# Redesigning a minibinder against a RelE/ParE family toxin

The target was a type II toxin-antitoxin system RelE/ParE family toxin from Sphingobacteriaceae.

Target sequence: MELKIKYSRIAFRDLKDIYQFISRDSVRYAKKEIDDIRYAIKKLRLHPYRGKVFEYSDDEFTRELVFKNYRIIYDIADNKTIIILTIHHHSRSLGRNSAIDI

Starting binder: MSEEQREKILEILREVLPALAPGYDPSKIDFEKLAEIVGEQLKKDPGADPYIIAIVLLSKIPLRPQ

Predicted structure:
């Protein structure tokens, strides 16, 4: 039985921000990139421990998957659910209110 | 940790909490202690993203809408 994928509100916002940023240049590329990210996340249903342990957590269940230029931070909850916490573009900040230039 | 850096971290934490758990009572969160934890992680790794650290820290608290 495959694990469920749930997205935090922040992860949904991150996907929206990624789509909006790319779609300024090409809606076609924005849609493809989002589909590629979602597909990479979907594969975690079969391989939930594929991401490495997130360094700043004392918890072996918080994981980081690198896909293209994205760091996908997720939590394996109760061996039944994978919660996508955030999707971060590691080479640049995407327009968030207060964290852009730290 | 400078006062300016502390205030920026507190702002991030106050933004992240309602984004993760709308309606959660912020008085139940020790934001000052969490800000200290974030600041110490940034000292160990200045390239770390405090926004991501805040998301992970707050996700460990049993957050339920009231």

All structures and outcomes here are computational: a prediction, not an assay, decided how each variant ranked.

## I55Y

Replacing the binder's I55 with tyrosine gave a variant that ranked worse than the starting design. In helix 3, the isoleucine had nestled against the target's I10, L85 and T86. With tyrosine there, the binder could not be placed reliably. A long ring with a polar tip probably fitted this largely aliphatic patch poorly, and I55 stayed.

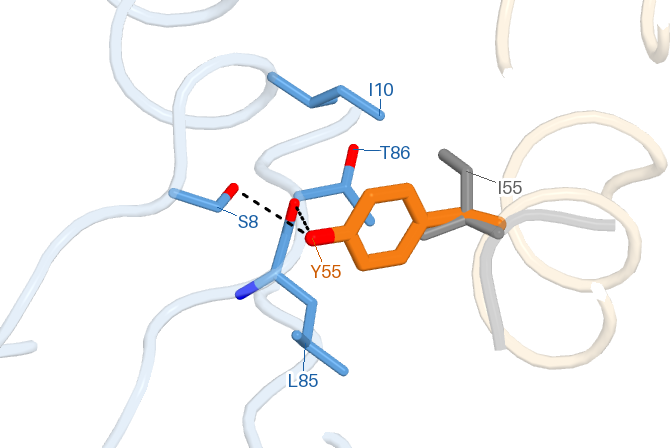
I55Y, with the old side chain in gray, the new one in orange and the target's S8, I10, L85 and T86 in blue. These views use one predicted model apiece and draw its polar contacts as dashes; the description keeps to bonds found in a majority of the models.

## E11R and E15R

Two charge reversals in helix 1, E11R and E15R, left the ranking about the same. Neither glutamate had touched the target consistently, nor did R11. R15 lay against the target's A99 and I100 and hydrogen-bonded to their backbone. These new contacts brought the pair no net gain, and neither replacement was kept.

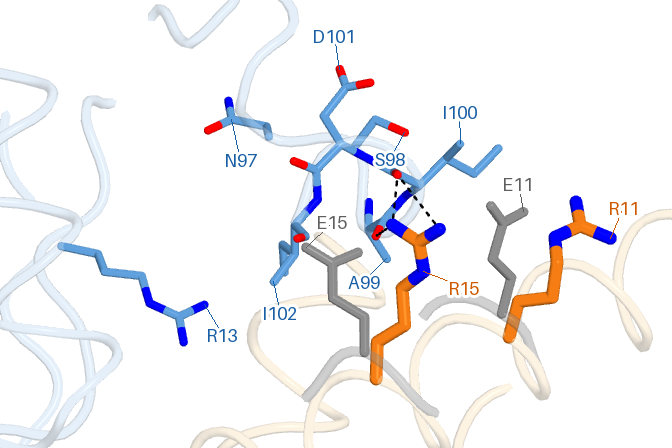
E11R and E15R, shown with the target's R13 and the stretch from N97 to I102.

## D49N

With D49N, predicted affinity was higher. This residue, in the loop just before helix 3, hydrogen-bonded to the target's H88 as either aspartate or asparagine, so the contacts did not explain the gain. The amide may have helped by preserving that bond without bringing a negative charge to the interface. This variant became the incumbent.

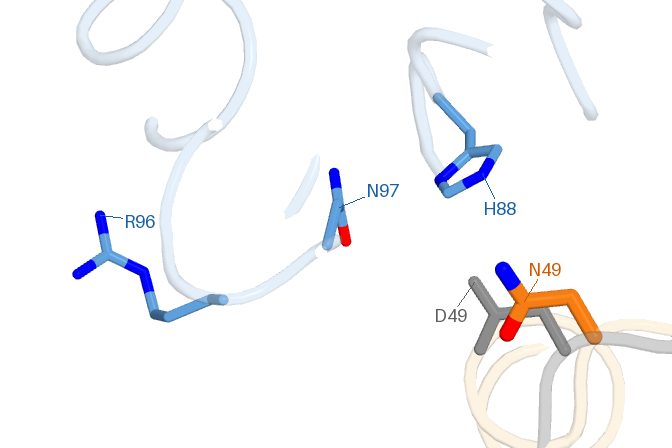
D49N alongside the target's H88, R96 and N97.

## Y51D

Y51D underperformed the incumbent in silico. The tyrosine, near the start of helix 3, had rested against the target's N97, whereas the aspartate met R96 and formed a salt bridge with it. An ion pair must repay the cost of stripping water from its charges, and this one may not have done so. The replacement was dropped.

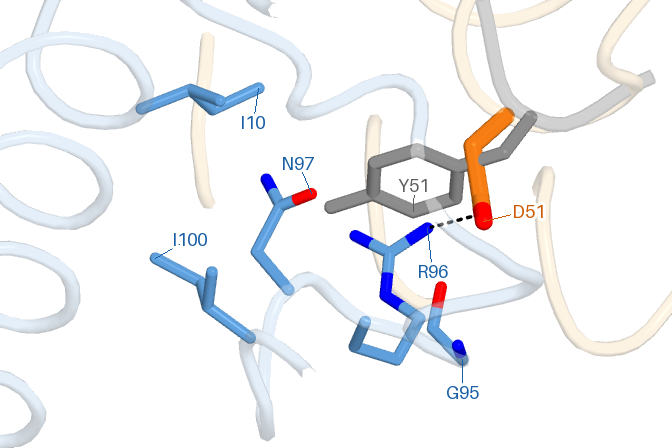
Y51D with the target's I10, G95, R96, N97 and I100.

## Y51R and I53L

The helix 3 pair Y51R and I53L was predicted to bind more tightly. R51 gave up the tyrosine's contact with the target's N97 and found no lasting partner. At position 53, isoleucine had touched the target's Y56, while leucine reached both F54 and Y56. The binder's Q41 also traded its packing against Y56 for a hydrogen bond to that residue's backbone.

Leucine sits comfortably in helices and may have fitted the two aromatic rings better, although the gain could not be assigned to either replacement alone. Both entered the incumbent.

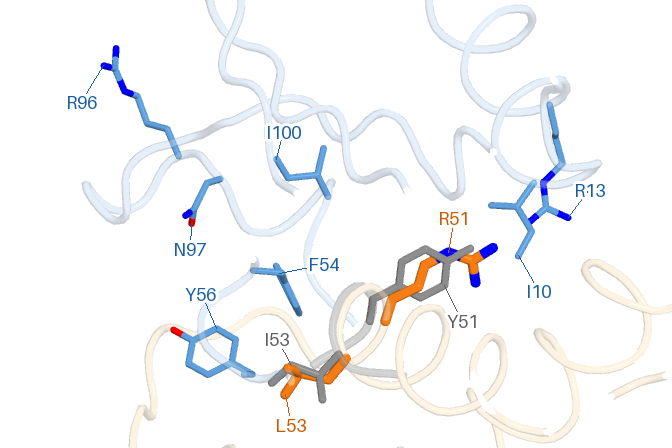
Y51R and I53L among target residues including R13, F54, Y56 and N97.

## I52Y and V56I

Enlarging two helix 3 residues, through I52Y and V56I, lowered predicted affinity. Y52 met the same target residues as the isoleucine had: F54, I73 and H88. I56, however, lost the valine's contacts with the target's F54 and T62 and leaned on Y56 instead. The binder also settled in a different pose, suggesting that the original arrangement could not absorb the combined bulk. Neither change was retained.

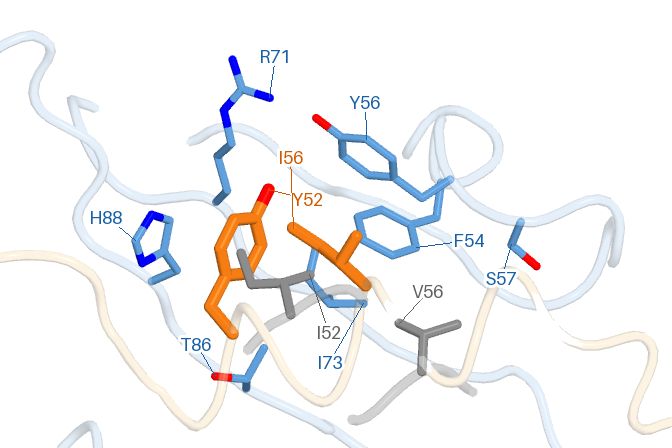
I52Y and V56I, with target residues including F54, Y56, I73 and H88.

## R51S and I52V

A variant carrying R51S and I52V ranked far worse. S51 touched the target's T86, where the arginine had had no regular partner. V52 kept the target's I73 and H88 but lost F54, and the pose changed. Shortening the isoleucine may have loosened the helix's hold on that ring, though the serine could have contributed too. The incumbent stood.

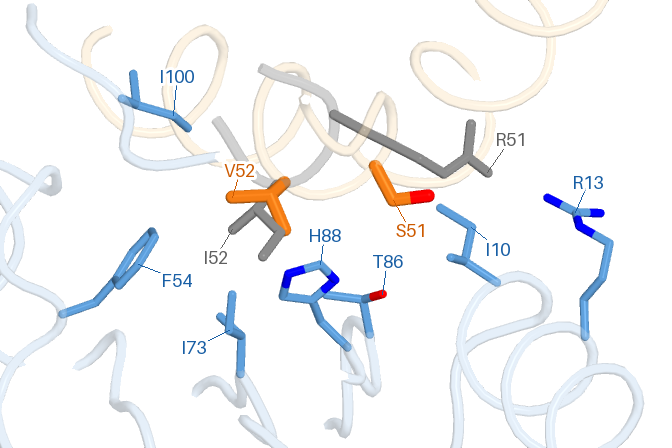
R51S and I52V beside target residues including F54, I73, T86 and H88.

## I52W and L53Y

I52W together with L53Y was predicted to bind much more weakly. The tryptophan kept the target's F54, I73 and H88 and added R71 and T86. Meanwhile, Y53 lost the leucine's contacts with the target's F54 and Y56, and the binder adopted another pose. Two large rings probably disrupted how helix 3 sat, at a cost that the wider reach of W52 could not offset. The pair was discarded.

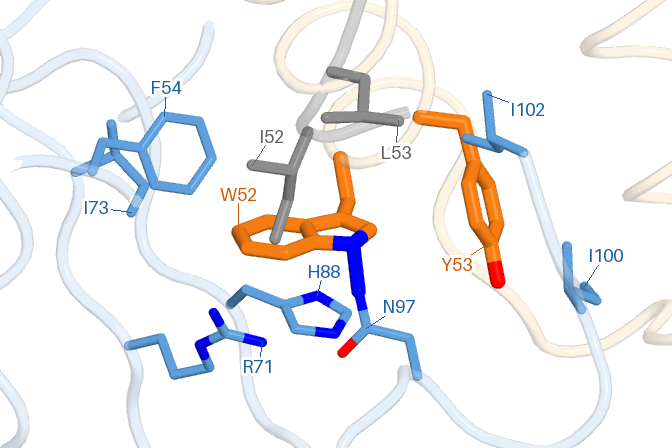
I52W and L53Y, drawn with target residues including F54, R71, I73 and H88.

## Q5E

Q5E made no appreciable difference to the ranking. Neither glutamine nor glutamate at this early helix 1 position engaged the target consistently. Elsewhere, the binder's Q41 gained packing against the target's Y56 while A48 lost it. The added charge seemed too peripheral to matter, and Q5 remained.

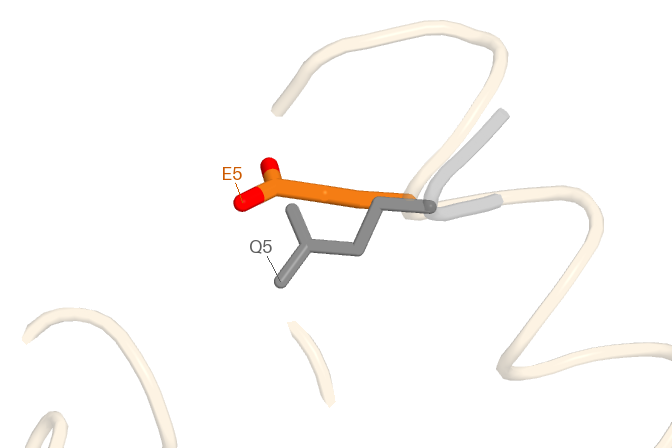
Q5E, with no target residue close enough to be drawn.

## K8L and I12F

Predicted affinity fell steeply with K8L and I12F, both in helix 1. K8 had only grazed the target's last residue, I102, while I12 had rested against it. The variant yielded no trustworthy binding arrangement, so its contacts could not be read. Losing the lysine's charge or fitting in a bulky ring might have disturbed the helix, but the cause remained open. Neither replacement was adopted.

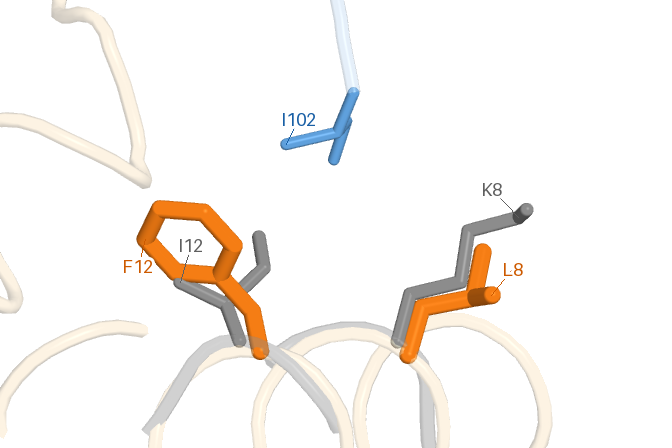
K8L and I12F near the target's I102, with the variant laid onto the earlier design's pose.

## P18K and P65N

Exchanging two prolines, through P18K and P65N, produced a variant that outperformed the incumbent in silico. Position 18 lay in helix 1 and position 65 in the C-terminal loop. Neither had a stable target contact before or after, so the contacts offered no explanation. Proline cannot donate a backbone hydrogen bond, and removing it may have steadied helix 1, but the two effects were not separated. Both replacements were carried forward.

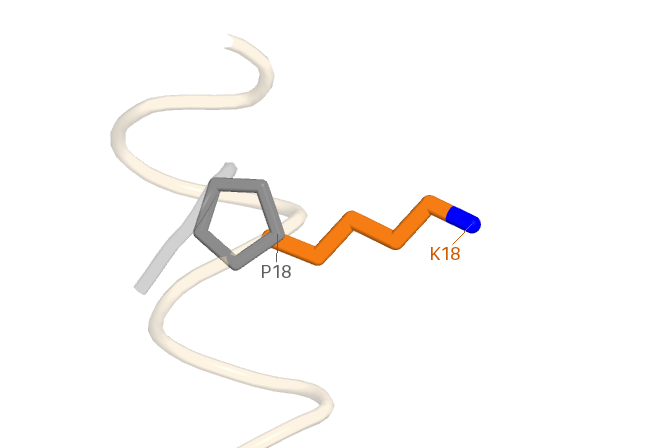
P18K, with no target residue near enough to appear.

## Q5E on the updated binder

In this new background, Q5E again ranked about level with the incumbent. The glutamine brushed the target's I102, and the glutamate lost even that light touch. The contact apparently contributed little, and the replacement was left out.

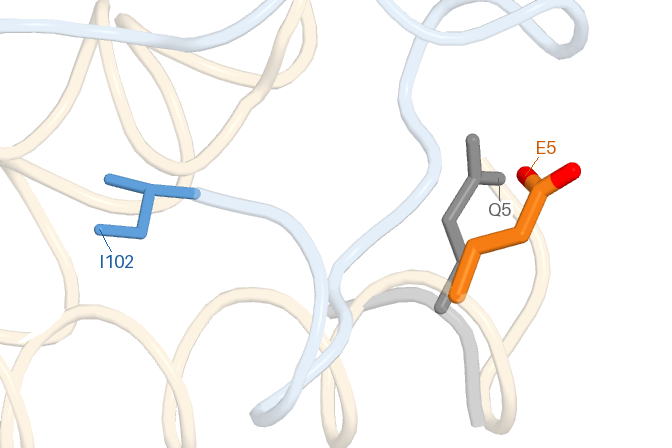
Q5E next to the target's I102.

## L20V

The L20V variant was predicted to bind more weakly. Both leucine and valine, late in helix 1, lay against the target's I10, so no partner was lost. Valine is shorter and less favorable in a helix, and it may have covered I10 less fully or supported the binder's fold less well. L20 was retained.

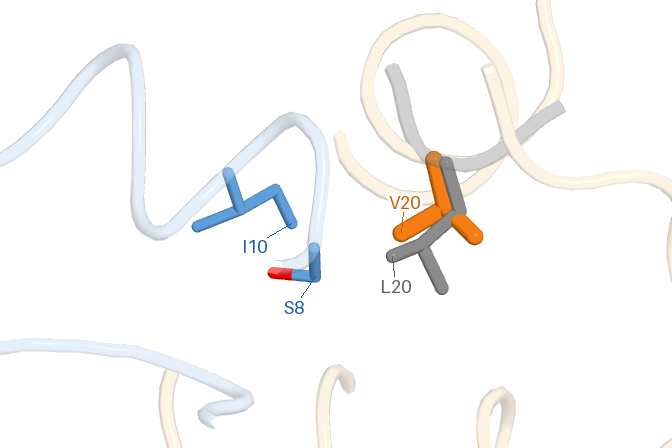
L20V with the target's S8 and I10.

## K8R and V56G

Combining K8R with V56G gave a much lower predicted affinity. Neither lysine nor arginine at position 8 in helix 1 held a target contact. In helix 3, V56 had sat against the target's F54 and T62, whereas glycine only skimmed F54 and Y56, and the pose shifted. Glycine seemed the likelier cause, since it removes a hydrophobic side chain and makes a helix more flexible, but it was not tested alone. The incumbent was unchanged.

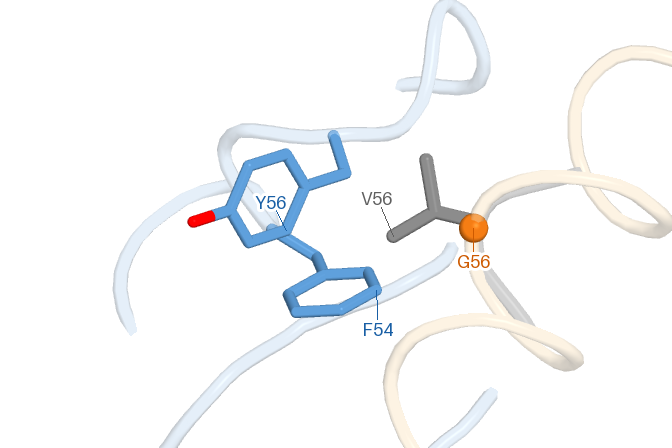
V56G near the target's F54 and Y56, with the old binder laid onto the new pose.

## Q41F and I55W

Q41F paired with I55W underperformed by a wide margin in silico. Q41, in helix 2, had leaned on the target's Y56 and hydrogen-bonded to its backbone, while I55 had covered the target's I10, L85 and T86. No dependable pose emerged for the variant.

A phenylalanine side chain cannot make the glutamine's bond, and the tryptophan echoed the earlier trouble with tyrosine at position 55. Either could have contributed, and both were set aside.

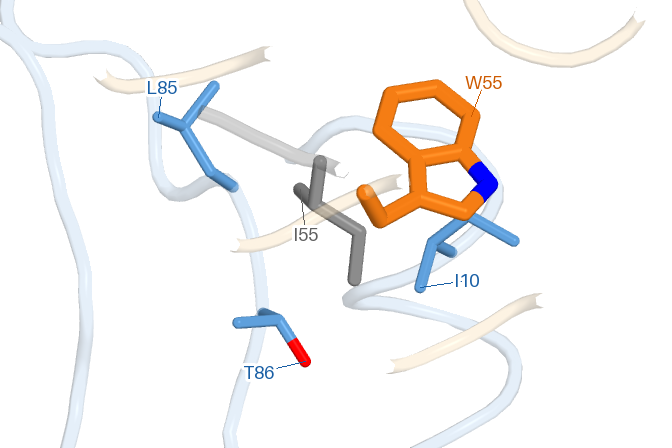
I55W with the target's I10, L85 and T86.

## P62V

P62V, toward the end of helix 3, ranked better. Neither proline nor valine maintained contact with the target, but the neighboring residues changed their interactions. The binder's L63 came to rest on the target's I83, and R64 formed a salt bridge with the target's D59. The binder's K60 gained a hydrogen bond to the target's S57 while losing one to T62.

Removing the proline plausibly let the helix end more regularly, bringing those side chains into reach. The variant took over as the incumbent.

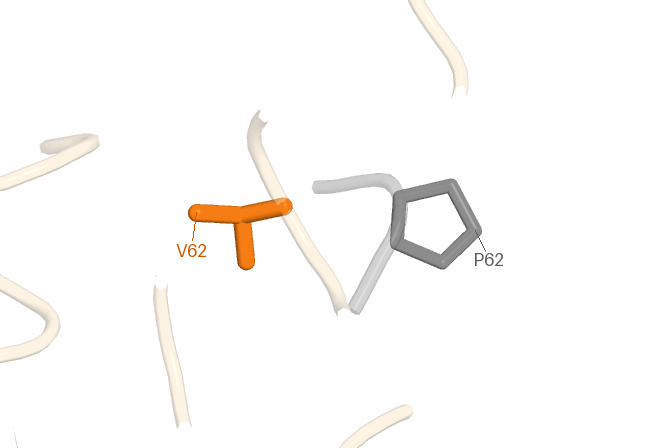
P62V, with no target residue within drawing distance.

## V56L

On its own, V56L was predicted to bind far more weakly. The leucine retained the valine's contacts with the target's F54 and T62 and added Y56 and S57. Yet the binder's L53 lost the target's F54, and I55 lost L85. The longer side chain may have propped helix 3 away from its other partners. Along with the earlier isoleucine and glycine variants, this suggested a site closely matched to valine, which stayed.

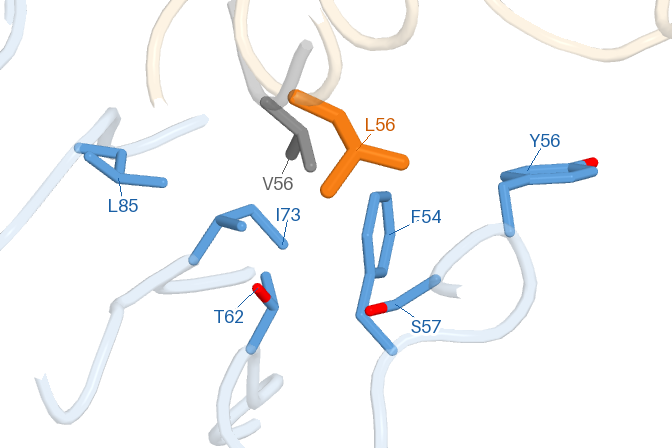
V56L amid the target's F54, Y56, S57, T62, I73 and L85.

## P22D and N49S

Two loop replacements, P22D and N49S, together ranked worse. P22 had lain against the target's R9, but the aspartate only grazed it and formed no salt bridge despite their opposite charges. N49, by then only lightly touching the target's H88, gave way to a serine that brushed D101 and I102 instead. The loss could have come from weaker packing at R9, from leaving H88, or from both. The pair was not kept.

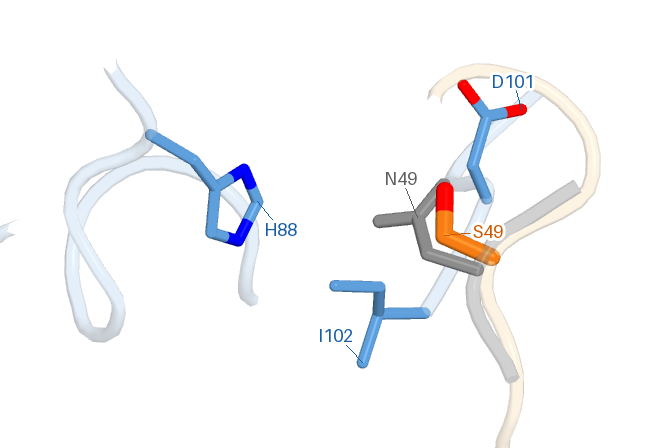
N49S with the target's H88, D101 and I102.

## V16L and Q41M

Predicted affinity was far lower with V16L and Q41M. Position 16, in helix 1, made only glancing contact with the target's I10 as either residue. M41 lay against the target's Y56 but could not reproduce the glutamine's hydrogen bond to its backbone. Elsewhere, the binder's I52 picked up the target's I73. The missing bond was one plausible cause and crowding by L16 within the binder another. Neither replacement went forward.

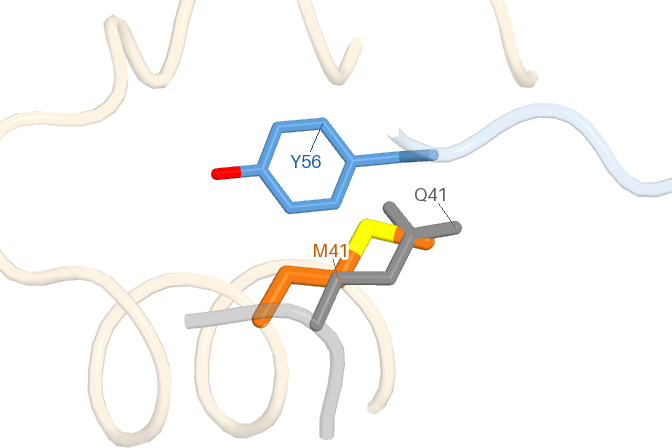
Q41M beside the target's Y56.

## The final design

The best design overall carried P18K, D49N, Y51R, I53L, P62V and P65N. It ranked far better than the starting binder, and its interface was predicted with confidence.

Final binder: MSEEQREKILEILREVLKALAPGYDPSKIDFEKLAEIVGEQLKKDPGANPRILAIVLLSKIVLRNQ

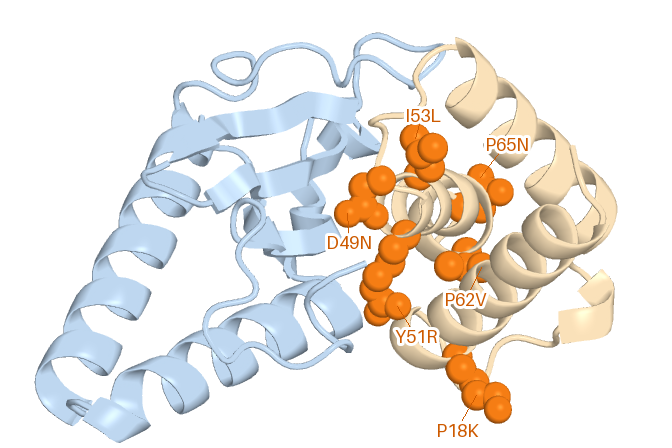
The whole final complex, with the target in pale blue, the binder in pale orange and the side chains that differ from the start as orange spheres.

## What this target wants from a binder

The predictions favor closely fitted aliphatic side chains along helix 3. The binder's I52 meets the target's F54 and H88, and L53 spans F54 and Y56. I55 covers the target's I10, L85 and T86, while V56 fits against F54 and T62. Every variant that placed an aromatic ring at these positions or resized residue 52 or 56 ranked lower, although most carried a second replacement.

Around that core, the models favor leucine at binder position 20 against the target's I10. Paired replacements give more tentative support to proline at 22 against the target's R9, and to glutamine at 41 for its bond to the target's Y56 backbone. At binder position 49, asparagine is preferred to aspartate.

The predictions also favor valine over proline at binder position 62. In the resulting model, the binder's L63 reaches the target's I83, K60 pairs with the target's acidic D59, and R64 pairs with D59 and D75. Replacing the prolines at 18 and 65 together also helped, without any direct contact.

The computed results argue against aspartate at binder position 51, and against adding bulk simply to touch more of the target. Extra contacts did not rescue variants that lost the existing packing of helix 3.